Engineer: The target is the HSR domain of human Sp110 nuclear body protein: MFTMTRAMEEALFQHFMHQKLGIAYAIHKPFPFFEGLLDNSIITKRMYMESLEACRNLIPVSRVVHNILTQLERTFNLSLLVTLFSQINLREYPNLVTIYRSFKRVGA

The starting nanobody, numbered sequentially along its chain, is: QLQLVESGGGLVQAGGSMRLSCAASGSIINDLMGWHRQAPGKQRELVAAIVLGITYYDDSVKGRFTISRDNTKNTVYLQMNSLKVEDTAVYYCARRDSKGKEFDYWGQGTQVTVSS

The two are predicted to dock like this:
Amino acid sequence: MFTMTRAMEEALFQHFMHQKLGIAYAIHKPFPFFEGLLDNSIITKRMYMESLEACRNLIPVSRVVHNILTQLERTFNLSLLVTLFSQINLREYPNLVTIYRSFKRVGA
Amino acid sequence: QLQLVESGGGLVQAGGSMRLSCAASGSIINDLMGWHRQAPGKQRELVAAIVLGITYYDDSVKGRFTISRDNTKNTVYLQMNSLKVEDTAVYYCARRDSKGKEFDYWGQGTQVTVSS
């Protein structure tokens, strides 16, 4: 068991919990958010297909995103943050930039 | 296979400053990079870490040490100011993949000695 980065990861997790709704509202379109999660093994193919089906059934994208982020709480790790704040996502979801900057202040 | 090489260590008087460098042989842009130290007879401890520009510091060095990264050079730095005798240790650069749970690549270390 390794605890050397545990305090950092716990602080980032708590901040993720606080920002979860804001993140969901920043993700205004399905592509490439869900594909980034799938391609980086953050979500399973089943979770991906269910999320796309929900969007096809006209569930608002922000609600689908909030649901997937809630499921990801149990498996939270730094790879989720690396994927979420990728250059592609920051470009395609401009409202995510302010949230990303708030994460940078967590360790300050 | 990633290789990490530390440099910049040496002897410095208490109150002085020193900058350590860690050159990586490949891309570290998405990795958690950490500076660890080990004093004689003590366990190795993380003193600073960086991922996505997000920084973390052990309480014992907060305000005195600054970790930074230059992605174009695949290099991580540790700026150490207001050095204390207690900072005397071998300093190691290490990398952890963002999906991993442990640091899996380590440098050989560089000695920092702070004299009173």

Analyst: All structures and binding effects here are predicted by a model, not measured in a laboratory.

Engineer: What does K99R do in the binder's CDR3?

Analyst: Predicted binding is about unchanged, so the starting design stays as the template, our running best. Both residues hydrogen-bond to the backbone of target Asn40. Lysine also rests against target Ser79, whereas arginine leans on Asn40. Either long, positive side chain seems to serve.

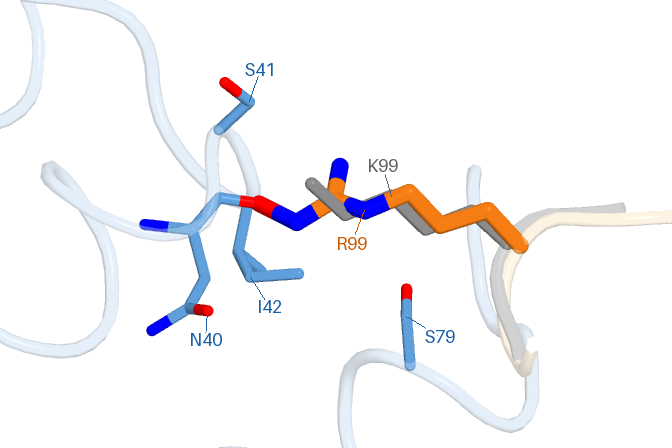
K99R, with the old side chain gray, the new one orange, and target Asn40, Ser41, Ile42 and Ser79 blue. Throughout, dashed lines are the polar contacts of just the one model drawn; the text goes by what most predictions agree on, which may be fewer bonds.

Engineer: How about T55N+K101F?

Analyst: That is a poorer predicted binder, and both edits are dropped. In CDR2, Thr55 grazes target Gly107, and asparagine grazes Gly107 and Ala108. In CDR3, position 101 has no consistent contact with either side chain. The contacts do not explain the loss or show which edit causes it.

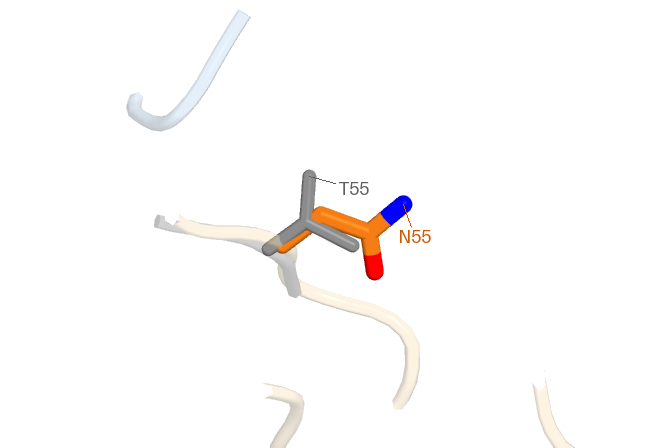
T55N, with no target residue near enough to draw.

Engineer: And L52I+S98A?

Analyst: The pair gives a far better predicted binder and becomes the template. In CDR2, Ile52 keeps leucine's contact with target Val82 and its backbone hydrogen bond to target Tyr100, and also reaches target Phe85. In CDR3, Ala98 sits against target Leu78 and Ser79 as serine does, though the backbone hydrogen bond with Ser79 is absent in this model. Isoleucine may fit its hydrophobic patch better, and alanine may suit a leucine neighbor, but neither edit can be credited alone.

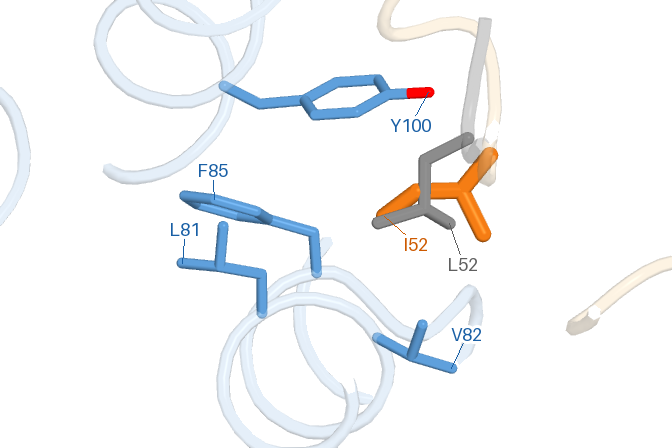
L52I beside target Leu81, Val82, Phe85 and Tyr100.

Engineer: What comes of Y57L in CDR2?

Analyst: It is expected to make little difference and is not kept. Tyrosine and leucine both only brush target Gly107, which suggests a peripheral position. Binder Glu102 gains contacts with target Met1 and Phe2, without evident benefit.

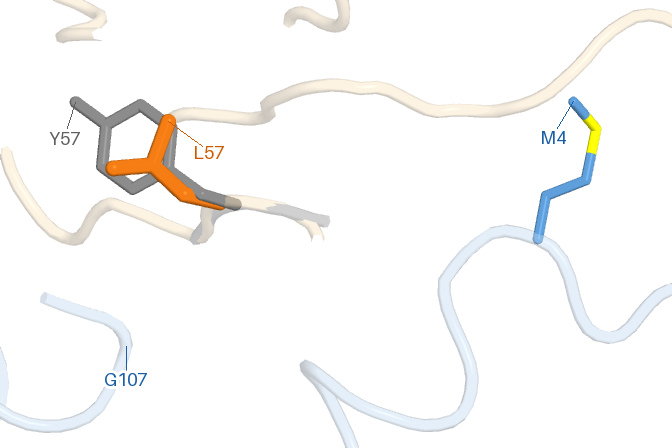
Y57L with target Met4 and Gly107.

Engineer: What about I54E, in the same loop?

Analyst: It is expected to hurt badly, so Ile54 stays. Isoleucine nestles against target Leu12, Phe103 and Lys104, while with glutamate the binder cannot be placed reliably. The likely problem is burying a charge on a largely hydrophobic surface, even with a lysine nearby.

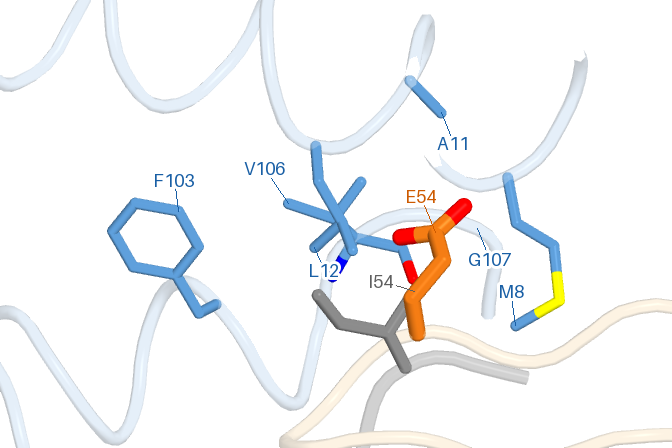
I54E, with the old binder laid onto the new pose, near target Met8, Ala11, Leu12, Phe103, Val106 and Gly107.

Engineer: How does I52F+T55Q fare?

Analyst: It is a far poorer predicted binder, and the template stands. Phe52 keeps isoleucine's contacts and adds packing against target Ser86 and Tyr100. Thr55 skims target Lys104, Gly107 and Ala108, while Gln55 skims only Gly107. Elsewhere the binder gains contacts with target Met1 and Met4, but its Leu32, Leu46 and Tyr56 lose target Leu78, Thr5 and Ala7, respectively. The bulky ring may shift the binder's seating, although the glutamine could also be responsible.

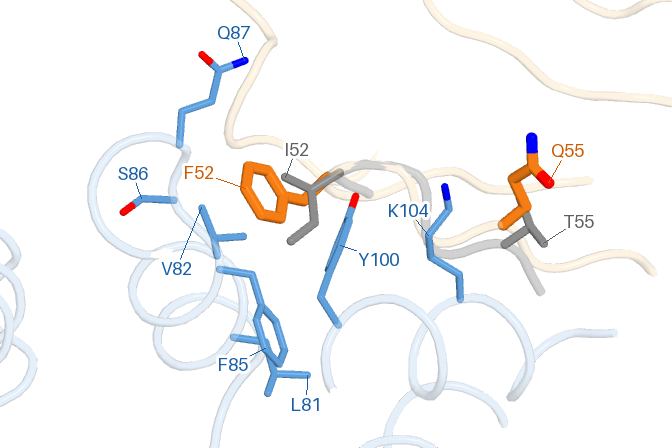
I52F+T55Q with target residues including Val82, Phe85, Ser86, Tyr100 and Lys104.

Engineer: What happens with F103H in the binder's CDR3?

Analyst: This edit is expected to hurt greatly and is discarded. Binder Phe103 only grazes target Thr5, and histidine makes no stable contact. Binder Leu32 and Ala98 lose target Leu78, and binder Leu46 loses target Thr5, while new contacts form with target Met1, Phe2 and Met4. The direct contacts cannot explain so large an effect. Phenylalanine may instead support the shape of CDR3.

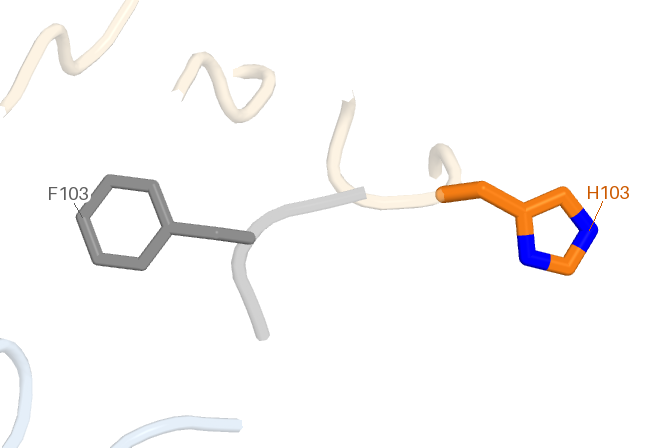
F103H, with the old binder laid onto the new pose and no target residue close enough to draw.

Engineer: And R96L, also in CDR3?

Analyst: The result is a poorer predicted binder, so arginine stays. Arg96 forms a salt bridge with target Glu9, whereas leucine has no charge to offer and merely brushes target Thr5. Binder contacts with target Thr5, Leu12 and Leu78 are lost elsewhere, while one with Met4 appears. Losing the charge pair is the simplest explanation.

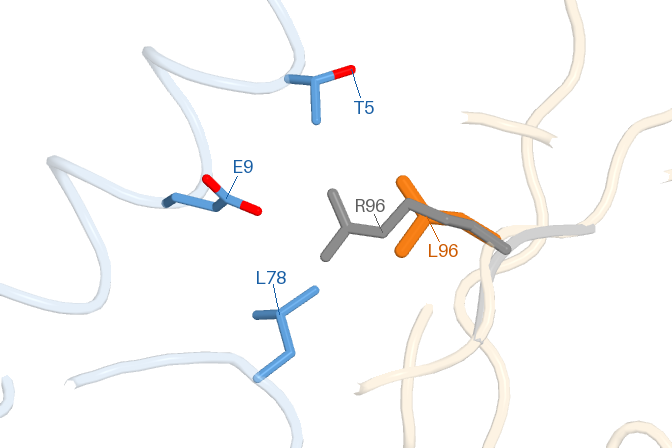
R96L near target Thr5, Glu9 and Leu78.

Engineer: What does Y56V do in CDR2?

Analyst: It is expected to hurt and is not carried forward. Tyrosine lies against target Ala7 and Met8, and valine against Met4 and Met8. Binder Ile52 gains target Leu81, but binder Leu32 loses target Met8 and Leu78, and binder Leu46 loses target Thr5. A small, branched side chain may fill this space too poorly to preserve the neighboring packing.

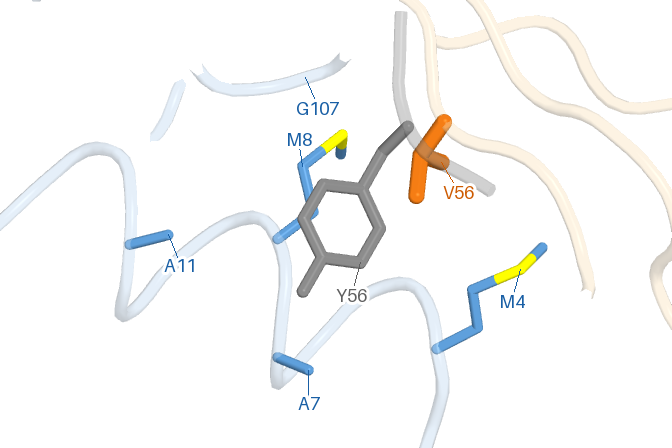
Y56V with target Met4, Ala7, Met8, Ala11 and Gly107.

Engineer: How about I52N?

Analyst: That makes a poorer predicted binder, and Ile52 remains. Asparagine keeps the backbone hydrogen bond to target Tyr100 and adds a bond to the backbone of target Phe85, but gives up the packing against Val82 and Phe85. The polar contact apparently does not repay the lost hydrophobic burial.

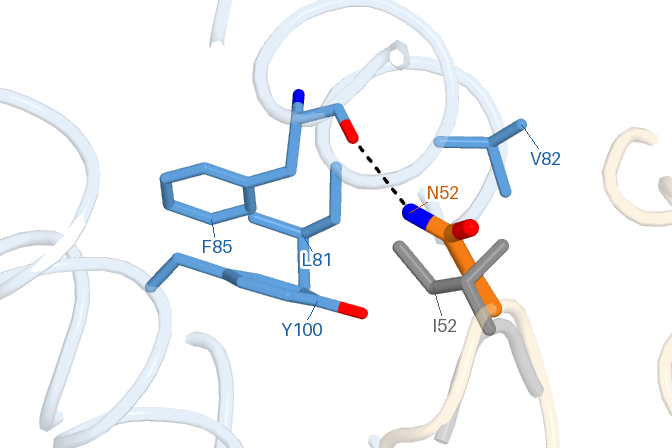
I52N beside target Leu81, Val82, Phe85 and Tyr100.

Engineer: What about V51I, next door?

Analyst: It is expected to help slightly and joins the template. Valine only just reaches target Met8, Leu78 and Val82, while isoleucine settles against Leu78 and Val82. Its extra carbon probably closes a small gap between hydrophobic surfaces.

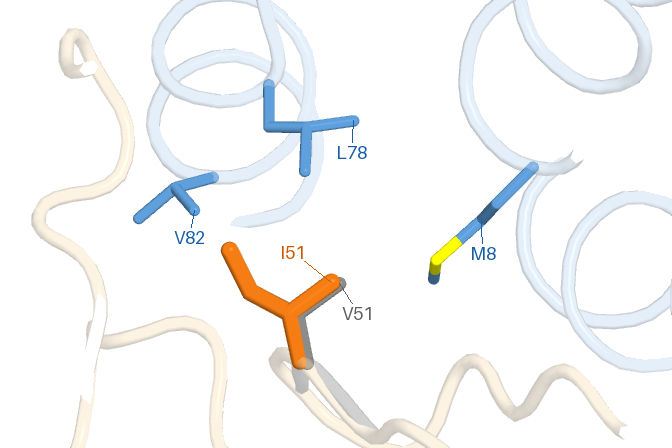
V51I with target Met8, Leu78 and Val82.

Engineer: And Y56F?

Analyst: This is a slightly better predicted binder and becomes the template. Where tyrosine contacts target Ala7 and Met8, phenylalanine contacts Met8, Leu12, Val106 and Gly107. Binder Ile54 gives up target Leu12, and binder Phe103 loses target Thr5. Removing the hydroxyl may let the ring sit deeper among nonpolar residues. Together with the valine trial, this suggests a preference for a large hydrophobic ring.

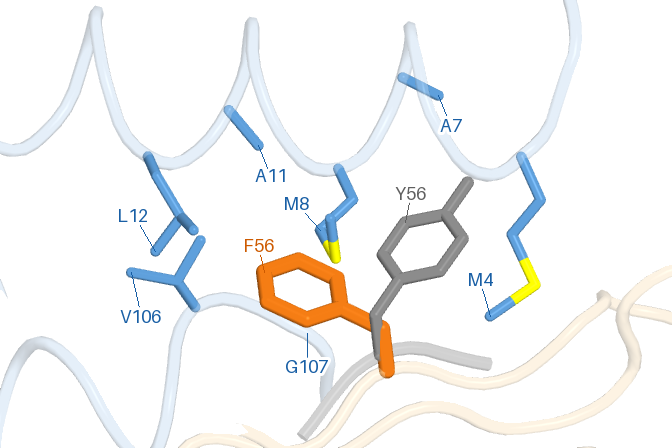
Y56F among target residues including Ala7, Met8, Leu12, Val106 and Gly107.

Engineer: How does R96L fare on this template?

Analyst: Again it is expected to hurt, and it is dropped. The salt bridge to target Glu9 gives way to glancing contacts with target Thr5 and Leu78. This time no other contacts change, which strengthens the inference that the charge pair matters.

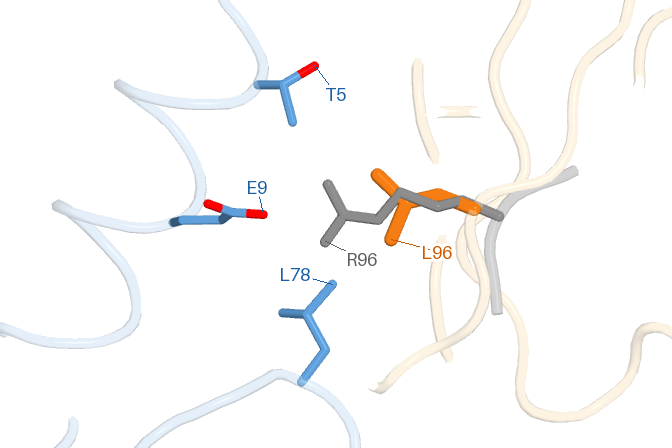
R96L with target Thr5, Glu9 and Leu78.

Engineer: What does N30L do in CDR1?

Analyst: Predicted binding stays about level, so Asn30 is retained. Both side chains rest on target Val82. Leucine finds no new partner, which may be why its hydrophobicity adds nothing evident.

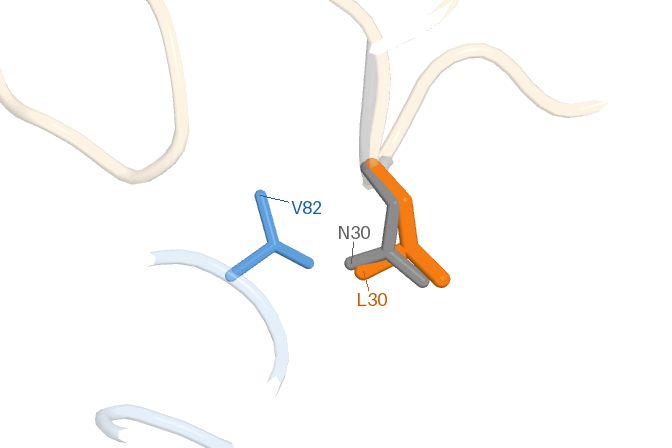
N30L beside target Val82.

Engineer: Which design is best overall?

Analyst: The one carrying V51I+L52I+Y56F+S98A, a far better predicted binder than the start, with a confidently modelled interface: QLQLVESGGGLVQAGGSMRLSCAASGSIINDLMGWHRQAPGKQRELVAAIIIGITFYDDSVKGRFTISRDNTKNTVYLQMNSLKVEDTAVYYCARRDAKGKEFDYWGQGTQVTVSS

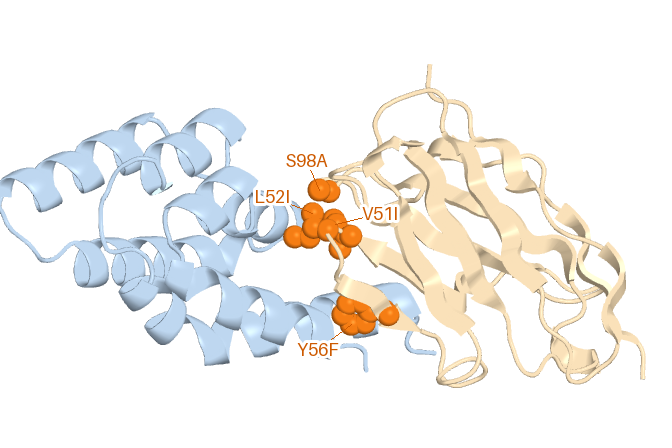
The whole final complex, with the target pale blue, the binder pale orange and side chains that differ from the start as orange spheres.

Engineer: So what does this target want from a binder?

Analyst: The predictions favor a closely fitted hydrophobic CDR2. Binder Ile51 covers target Leu78 and Val82, and binder Ile52 covers target Val82 and Phe85 while keeping a backbone hydrogen bond to Tyr100. Binder Ile54 meets target Phe103 and Lys104, and the ring of binder Phe56 lies among target Met8, Leu12, Val106 and Gly107. Binder Leu32 and Leu46 extend this nonpolar face over target Met8, Leu78 and Met4.

In CDR3, they favor Arg96 opposite target Glu9. Small Ala98 fits against target Leu78 and Ser79, with the backbone hydrogen bond to Ser79 present again in the final model. Lysine or arginine at binder position 99 can reach the backbone of target Asn40. Binder Phe103 is worth keeping despite its scant contact, while binder positions 30 and 57 tolerate leucine.

On the binder, the predictions argue against glutamate at 54, asparagine at 52, valine at 56, histidine at 103 and losing the charge at 96. They also disfavor I52F+T55Q and T55N+K101F, though only as pairs. Extra contacts near the target's N-terminus do not appear to make up for disturbing the central packing.